# Mutating an antibody Fv against a GIY-YIG nuclease family protein

The binder covers a patch of strands, adjoining loops and a helix on a GIY-YIG nuclease family protein from Acidobacteriaceae. All structures and binding outcomes described here come from computation, not experiment.

Target sequence: MNTRKAAIREFKERAVPRGIFAVRCKATGSVWVDSSPNLTAAKNGLWFMLRTGSHRDKQLQAEWKERSEEQFAFEVLEELDPDTPALAVDDELKAKKAAWIEELKAKAIQK

Starting Fv: VH: EVQLVESGGGLVQPGGSLRLSCAASGFHFKYQAMSWVRQAPGKGLEWVASIYPKNGDTDYADSVKGRFTISADTSKNTAYLQMNSLRAEDTAVYYCARGVSLLGPFELWGQGTLVTVSS VL: DIQMTQSPSSLSASVGDRVTITCRASQDISDKLAWYQQKPGKAPKLLIYSADTLESGVPSRFSGSGSGTDFTLTISSLQPEDFATYYCQQYYSAPLTFGQGTKVEIK

This is the structural model for those sequences.
């Protein structure tokens, strides 16, 4: 096994924040919440799909088309503890996503 | 444990100033819009101002624009209403309220604080 | 500005009665309407949002309907604790505006 390759991989995985984010439309007050295994890339990926009209959430895509892009904000709500065991990550994200949806009266993003 | 507590109300002369506080607990203050809604004695509800603490976005009723300033301190989980150039028609119970957005709706309210503007 | 007009301004009803309150917006507000209950000396309490969605913990005898400009709050069987003033509120656009209120009194 390549020890150097393993060390580089471990460093890269530790640097990637995981967590819960929201998308808000200022004009309508609508809030969507989702989880992401890579918060640093989540906004760019989501904005790209919305700009190109290719997002699967029909309500979010419809509001995006009806309102200007500047009405939409991407917000990181919570980052998962980077020491979270790999086997627990999916369950932790699911639980935190559900809690934030309830608190913010948000919609889950349809995928 | 989820609550809003207003303070800072009282008697003030016309042209005077007063600062109201709304202390929040039991929820993520930074990500919830905070609003002030007032009710003159024996009258209905009137929206005054709203703030979204995360980014500082605000909006004001025309009747208070230029005289009142809403603000938030996320380190203290507290919203404020600075009221300047007070008039007799500003006499009301002032409620703070939490909503999902600057527009509402308002699912959590404090008990209110009375402001009386009188000579 | 969007004006909200409630009807009636007051009503008298008996325990067990079906009570209906209407709210009319001066322009289309989609489903962006909330209903509040306020008892004397107390803060308002959210009952319904999005025109027809019951807030958590609110009794099922309360219901809302409507979209666009005409909205209705219904209490299917009035209880003694429902004795209050009711307000509608649009949250479609700023400035946020409330109806003038409907006082529900026991007969």
């Amino acid at each position: 096994m390549n020890t150097r390759k393993a060390a580089i991989r471990e460093f890269k995985e530790r640097a990637v924040p995981r967590g819960i984010f929201a998308v808000r439309c200022k004009a309508t007050g609508s809030v969507w919440v989702d989880s992401s295994p890579n918060l640093t890339a989540a906004k760019n990926g989501l904005w790209f799909m919305l700009r190109t009209g290719s997002h699967r959430d029909k309500q979010l895509q419809a509001e995006w088309k009806e309102r200007s892009e500047e009405q939409f904000a991407f917000e990181v709500l919570e980052e998962l503890d980077p020491d979270t065991p790999a086997l627990a990550v999916d369950d932790e994200l699911k639980a935190k996503k559900a809690a934030w949806i309830e608190e913010l009266k948000a919609k889950a993003i349809q995928k | 444990e989820v609550q809003l507590v207003e303070s800072g109300g009282g008697l003030v002369q016309p042209g005077g100033s007063l600062r109201l506080s709304c202390a929040a607990s039991g929820f993520h203050f930074k990500y919830q819009a905070m609003s002030w809604v007032r009710q003159a004695p024996g009258k209905g509800l009137e929206w005054v101002a709203s703030i979204y603490p995360k980014n500082g976005d605000t909006d004001y009723a025309d009747s208070v624009k230029g005289r009142f300033t809403i603000s938030a301190d996320t380190s203290k989980n507290t919203a404020y209403l600075q009221m300047n150039s007070l008039r007799a028609e500003d006499t009301a119970v002032y409620y703070c309220a939490r909503g999902v957005s600057l527009l509402g709706p308002f699912e959590l309210w404090g008990q209110g604080t009375l402001v009386t503007v009188s000579s | 500005d969007i004006q909200m007009t409630q009807s009636p301004s007051s009503l008298s009803a008996s325990v067990g009665d079906r009570v209906t309150i209407t709210c009319r917006a001066s322009q289309d507000i989609s489903d962006k309407l909330a209903w509040y209950q306020q008892k004397p000396g107390k803060a308002p309490k959210l009952l319904i949002y999005s025109a027809d969605t019951l807030e958590s913990g609110v009794p099922s005898r309360f219901s809302g309907s409507g979209s666009g400009t005409d909205f209705t709050l219904t209490i299917s069987s009035l209880q003694p604790e429902d004795f209050a003033t009711y307000y509608c509120q649009q949250y479609y656009s700023a400035p946020l505006t409330f109806g003038q209120g409907t006082k529900v009194e026991i007969k």

Target residues Arg24, Glu75 and Leu77 lie on the strands, Lys26 and Thr28 in a loop, and Trp100, Glu103 and Leu104 on the helix, with Lys105 just beyond it. Binder residues carry the prefix VH or VL, and unprefixed residues belong to the target. Numbering is sequential along each chain, not an antibody scheme. Each round mutates the current lead, initially the starting Fv.

## Round 1: VH tyrosine 52 and VL tyrosine 49, each to phenylalanine

VH Tyr52 in CDR-H2 packs against and hydrogen-bonds to Arg24 and Glu75, while framework residue VL Tyr49 lies against Lys105. With both hydroxyls removed, the predicted outcome is a large decline in binding. The variant has no reliable pose. Losing the VH Tyr52 hydrogen bonds is a plausible cause, but the mutations are not tested separately.

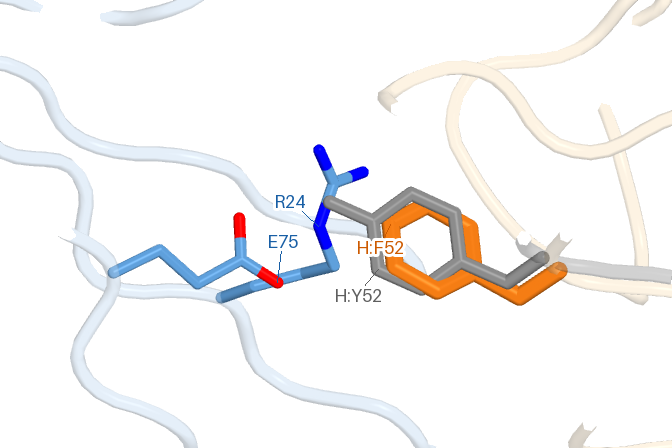
VH tyrosine 52 to phenylalanine near Arg24 and Glu75, with the old side chain gray, the new one orange and target residues blue. These views use one predicted model apiece and draw its polar contacts as dashes; the text counts only contacts that most of the models share.

## Round 2: VH histidine 28 to tyrosine

VH His28 in CDR-H1 rests on Trp100 and Glu103, hydrogen-bonding to the latter through backbone and side chain. If tyrosine is introduced, binding is expected to weaken sharply. No dependable pose emerges. The longer ring may be unable to reproduce histidine's fit against the helix.

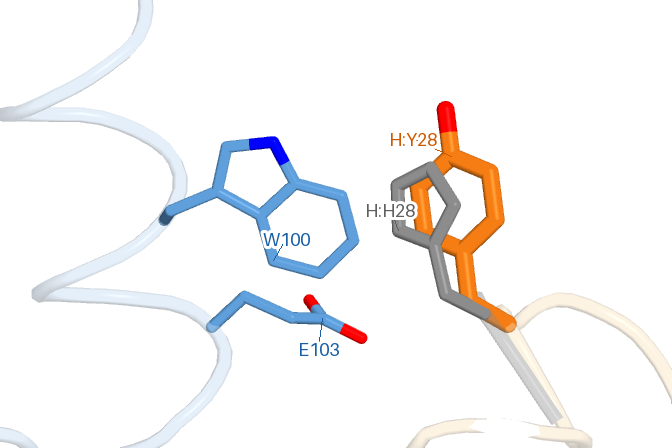
VH histidine 28 to tyrosine, with Trp100 and Glu103.

## Round 3: VH valine 100 to threonine

VH Val100 in CDR-H3 touches Val31 and Lys105, and its backbone hydrogen-bonds to Arg24. The threonine variant's predicted binding parallels that of the current lead, which is retained. Threonine keeps the backbone bond and packs against Leu104 and Lys105. Its similar branched shape probably makes the exchange tolerable.

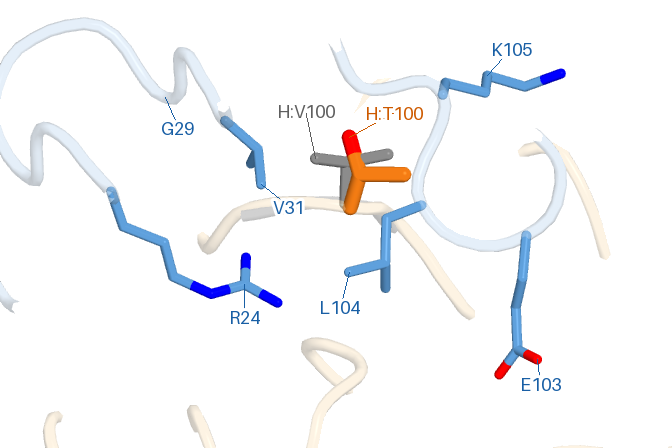
VH valine 100 to threonine, with Arg24, Val31, Leu104 and Lys105 among the surrounding residues.

## Round 4: VH glutamate 107 to leucine

VH Glu107 in CDR-H3 packs against Lys105 without forming a salt bridge. The computed effect of leucine on binding is an improvement, and this variant becomes the lead. Leucine also lies against Lys105, and may suit the hydrocarbon stem of that lysine better than an unpaired carboxylate does. Nearby, VH Arg98 gains a hydrogen bond to the Glu103 backbone, while VH Gln32 switches from that backbone to the Glu103 side chain.

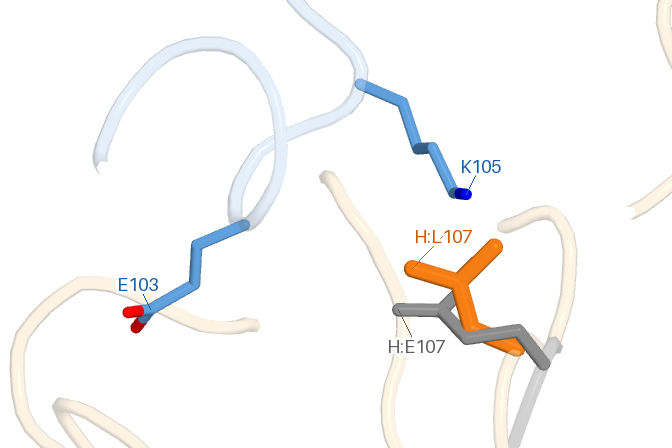
VH glutamate 107 to leucine, with Glu103 and Lys105.

## Round 5: VH arginine 98 to aspartate and VH leucine 107 to valine

In CDR-H3, VH Arg98 bonds to the Glu103 backbone and VH Leu107 contacts Lys105. The double mutation is predicted to make the binder far inferior to the current lead. The complex cannot be modelled with confidence. Aspartate cannot donate arginine's hydrogen bond and brings negative charge toward Glu103, although the shorter valine may also contribute.

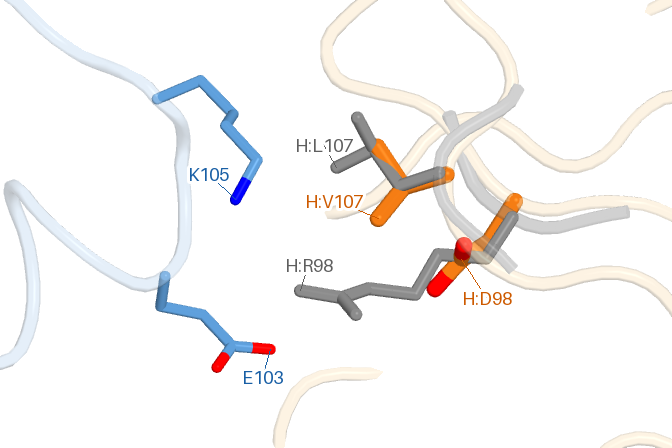
VH arginine 98 to aspartate and VH leucine 107 to valine, with Glu103 and Lys105.

## Round 6: VH histidine 28 to arginine

VH His28 still sits against Trp100 and hydrogen-bonds to Glu103. With arginine in place, modelled binding is much weaker than for the current lead. Arginine forms salt bridges with Glu78 and Glu103 and keeps the Trp100 contact and backbone bond, so the contacts do not readily explain the result. Together with round 2, it suggests a preference for histidine's compact ring.

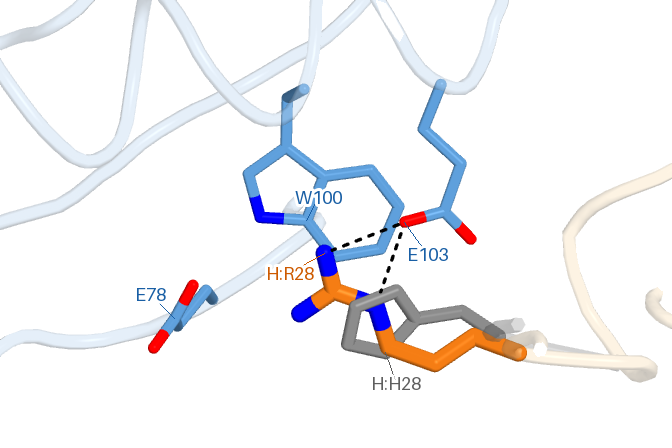
VH histidine 28 to arginine, with Glu78, Trp100 and Glu103.

## Round 7: VH tyrosine 31 to phenylalanine and VH glutamine 32 to asparagine

In CDR-H1, VH Tyr31 packs against Leu77 and Trp100, bonding to the Val76 backbone through its hydroxyl and to Arg24 through its own backbone. VH Gln32 hydrogen-bonds to Glu103. The predicted outcome of changing both is improved binding, and the pair is carried forward. Phenylalanine gives up the Val76 bond but keeps the other contacts, and asparagine still reaches Glu103. A plain ring may suit this hydrophobic patch, or a shorter amide may fit better; neither mutation can be credited alone.

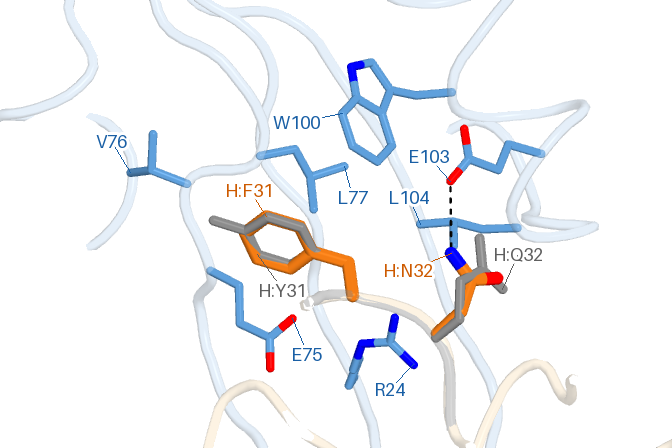
VH tyrosine 31 to phenylalanine and VH glutamine 32 to asparagine, with nearby residues including Arg24, Val76, Leu77, Trp100 and Glu103.

## Round 8: VH lysine 54 to proline

VH Lys54 in CDR-H2 lies against Glu75. If proline is introduced, binding is expected to weaken greatly. Proline only grazes Glu75. It removes a positive charge beside that acid and may also distort the loop carrying VH Tyr52.

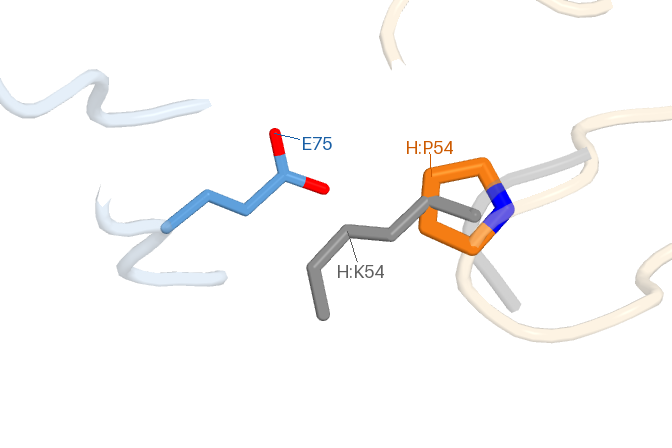
VH lysine 54 to proline, with Glu75.

## Round 9: VH serine 101 to leucine and VL tyrosine 92 to tryptophan

VH Ser101 in CDR-H3 sits against Gly29, while VL Tyr92 in CDR-L3 only brushes Ala27 and Arg67. In predicted binding, this variant substantially underperforms the current lead. Leucine contacts Arg24 and Gly29, and tryptophan meets Arg67, but VH Val100 loses Lys105 and VH Leu103 loses Thr28. Added bulk at either site may displace CDR-H3.

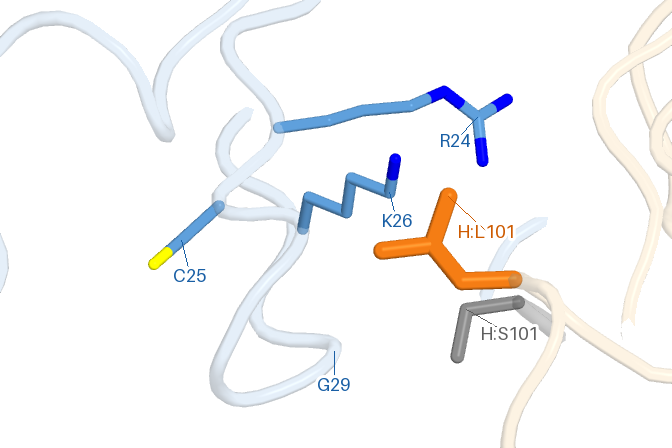
VH serine 101 to leucine, with Arg24, Cys25, Lys26 and Gly29.

## Round 10: VH serine 101 to asparagine and VL lysine 32 to leucine

VH Ser101 contacts Gly29, and VL Lys32 in CDR-L1 lightly touches Thr28 and Ser30. The computed effect of the pair on binding is a large reduction. Asparagine hydrogen-bonds to Arg24 and the backbones of Cys25, Thr28 and Ser30, leucine packs against Thr28, and VL gains contacts with Gln59, Lys105 and Lys107. However, the salt bridge from VH Asp57 to Lys26 disappears, as does the VH Val100 contact with Lys105. The new contacts apparently do not compensate for this rearrangement.

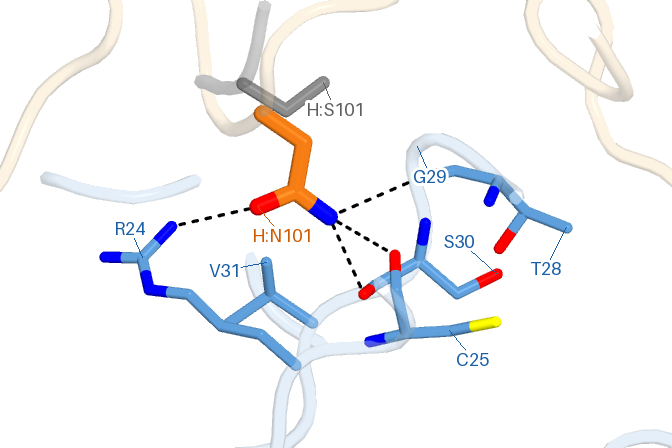
VH serine 101 to asparagine, with Arg24, Cys25 and Thr28 through Val31.

## Round 11: VH asparagine 32 to tryptophan

VH Asn32 hydrogen-bonds to Glu103. Tryptophan is predicted to leave the binder far inferior to the current lead. The indole packs against Glu103 and Leu104, but VH Arg98 loses its bond to the helix, and VH Val100 trades Val31 and Lys105 for Gly29. The large ring probably crowds its neighbours.

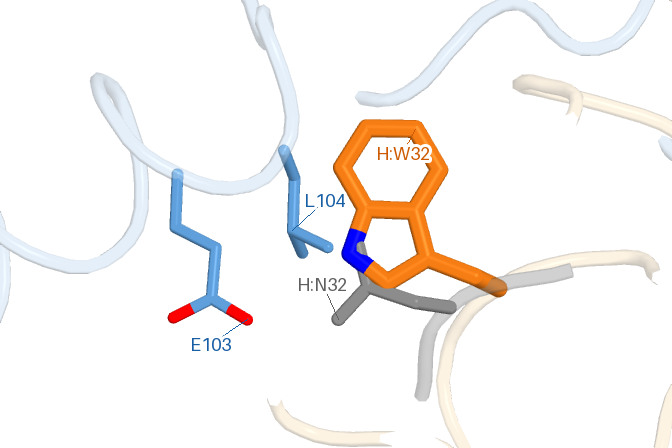
VH asparagine 32 to tryptophan, with Glu103 and Leu104.

## Round 12: VH phenylalanine 27 to tryptophan

VH Phe27 in CDR-H1 makes only glancing contact with Glu103. With tryptophan in place, modelled binding is about the same as for the current lead, and the mutation is not kept. Tryptophan is equally peripheral, which likely explains the indifference.

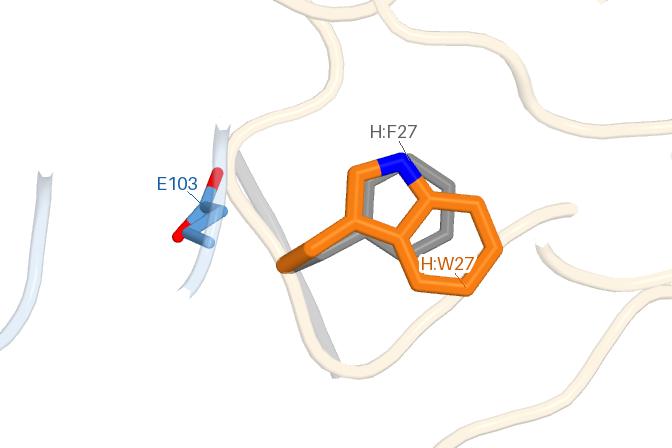
VH phenylalanine 27 to tryptophan, with Glu103.

## Round 13: VH serine 101 to arginine and VL glutamate 55 to glycine

VH Ser101 lies against Gly29, and VL Glu55 in CDR-L2 forms a salt bridge with Lys105. The predicted outcome of replacing both is a steep decline in binding. No credible pose is found. Arginine brings bulk and positive charge near Arg24, while glycine cannot pair with Lys105; either could be responsible.

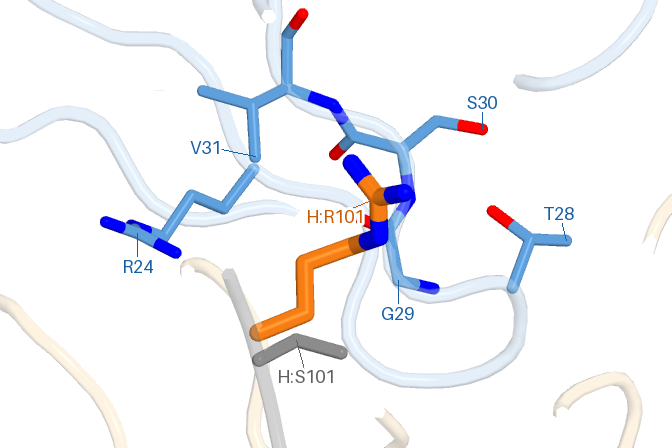
VH serine 101 to arginine, overlaid on the earlier design's pose, with Arg24 and Thr28 through Val31.

## Round 14: VH glycine 104 to serine

VH Gly104 in CDR-H3 has no persistent target contact. If serine is introduced, binding is expected to improve, so this variant becomes the lead. Serine makes no steady contact either, but VH Ser101 gains a hydrogen bond to the Gly29 backbone and VL Tyr49 packs against Lys105, while VH Val100 leaves Val31 and Lys105. The benefit is probably indirect, perhaps arising from a less flexible loop.

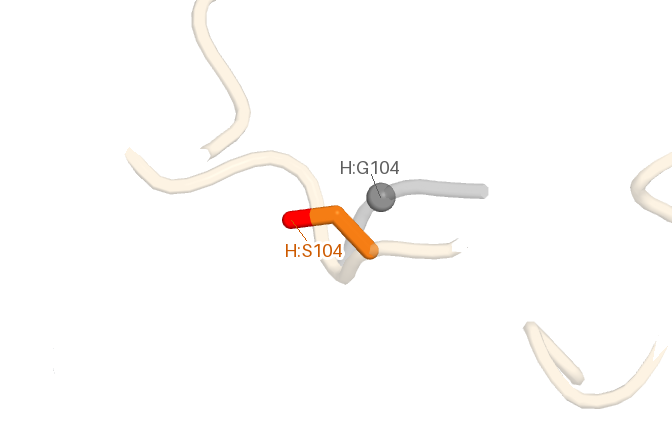
VH glycine 104 to serine, with no target residue near enough to show.

## Round 15: VH asparagine 32 to serine and VH valine 100 to threonine

VH Asn32 bonds to Glu103, while VH Val100 contacts Leu104 and bonds to Arg24 through its backbone. The variant's predicted binding matches that of the current lead, which stays in place. Serine loses steady contact with the target, whereas threonine keeps valine's contacts and adds Lys105. The VH Asn32 bond thus appears dispensable, at least alongside threonine.

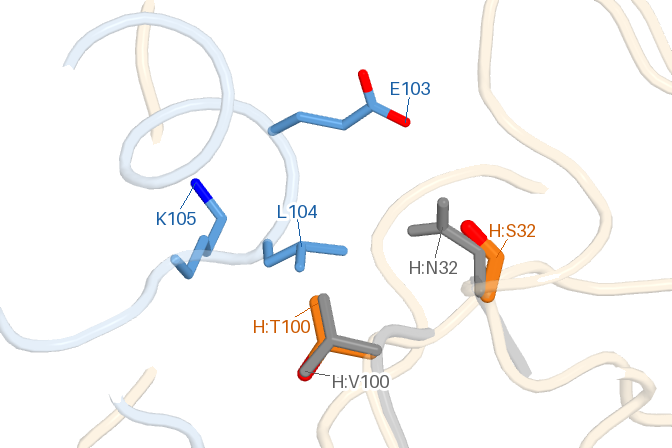
VH asparagine 32 to serine and VH valine 100 to threonine, with Glu103, Leu104 and Lys105.

## Round 16: VL glutamate 55 to isoleucine

VL Glu55 pairs with the charge of Lys105. The computed effect of isoleucine on binding is a large reduction. Isoleucine makes no lasting contact, the pose shifts, and VL Tyr49 also loses Lys105. Consistent with round 13, the salt bridge seems to anchor VL.

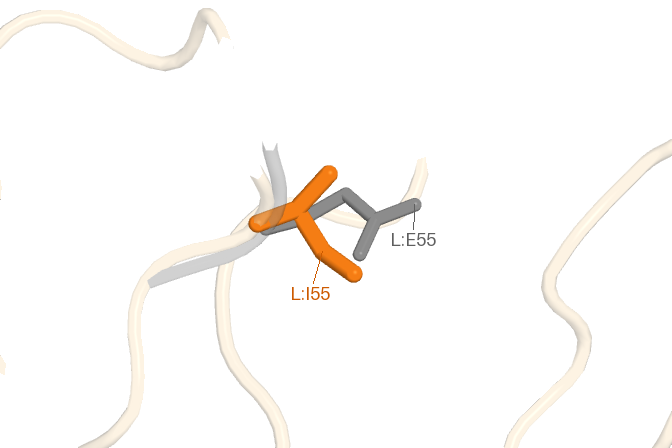
VL glutamate 55 to isoleucine, with the old binder overlaid on the new pose and no target residue near enough to show.

## Round 17: VH tyrosine 52 to aspartate and VH leucine 103 to proline

VH Tyr52 engages Arg24 and Glu75, and VH Leu103 in CDR-H3 rests on Thr28. These mutations are predicted to make the binder markedly inferior to the current lead. Aspartate has no stable contact, and proline merely skims Lys26 through Gly29. Aspartate is probably too short and may be repelled by Glu75, though proline could share the blame.

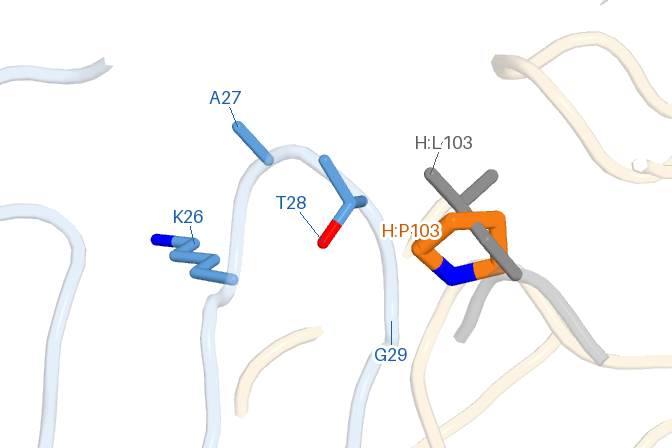
VH leucine 103 to proline, with Lys26 through Gly29.

## Round 18: VH arginine 98 and VH leucine 103, each to threonine

VH Arg98 bonds to the Glu103 backbone, and VH Leu103 packs against Thr28. With both threonines in place, modelled binding is much weaker than for the current lead. VH Thr98 makes no steady contact, and VH Thr103 only brushes Lys26, Thr28 and Gly29. Both seem too short, but their effects cannot be separated.

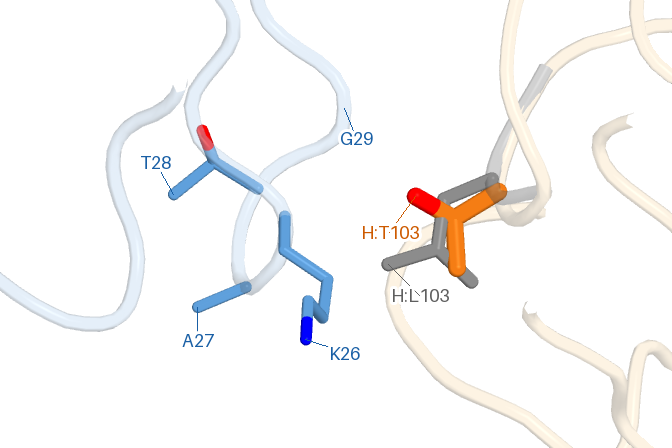
VH leucine 103 to threonine, with Lys26 through Gly29.

## The resulting design

The best design is the round 14 variant, which combines four VH mutations: tyrosine 31 to phenylalanine, glutamine 32 to asparagine, glycine 104 to serine and glutamate 107 to leucine. Its interface is modelled with confidence, and its predicted binding is far better than that of the starting Fv.

Final Fv: VH: EVQLVESGGGLVQPGGSLRLSCAASGFHFKFNAMSWVRQAPGKGLEWVASIYPKNGDTDYADSVKGRFTISADTSKNTAYLQMNSLRAEDTAVYYCARGVSLLSPFLLWGQGTLVTVSS VL: DIQMTQSPSSLSASVGDRVTITCRASQDISDKLAWYQQKPGKAPKLLIYSADTLESGVPSRFSGSGSGTDFTLTISSLQPEDFATYYCQQYYSAPLTFGQGTKVEIK

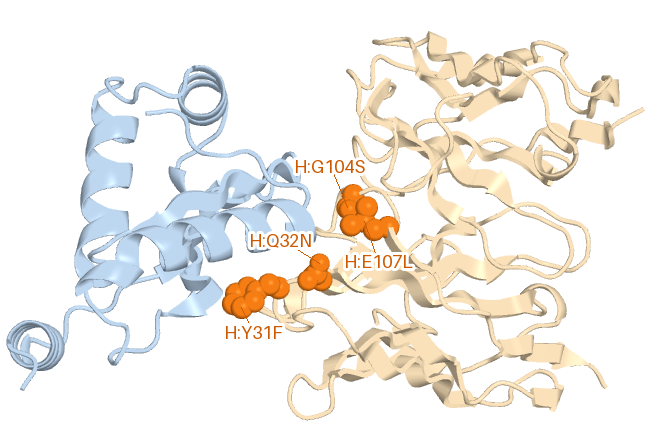
The final complex, with the target pale blue, the binder pale orange and side chains that differ from the start as orange spheres.

## What the target wants from a binder

Along the helix, the predictions favor histidine at VH 28 against Trp100 and Glu103, and an aromatic ring at VH 31 against Leu77 and Trp100. They favor a modest polar side chain at VH 32 and, on evidence from paired mutations, arginine at VH 98 to reach the Glu103 backbone. Lys105 is best served by VL Glu55 for its charge and VH Leu107 for its stem, with VL Tyr49 alongside.

On the strands and loop, the favored arrangement has VH Tyr52 bonding to Arg24 and Glu75, VH Lys54 beside Glu75, and VH Asp57 paired with Lys26. CDR-H3 does best with valine or threonine at VH 100, a small serine at VH 101, leucine at VH 103 and serine rather than glycine at VH 104. The evidence for VH 52, 101 and 103 also comes only from paired mutations, and VH Asp57 is untested.

The predictions argue against extra bulk at VH 28, 32 and 101, proline at VH 54, and loss of the acid at VL 55. Added contacts alone are a poor guide, since several variants that gain them are predicted to bind much more weakly.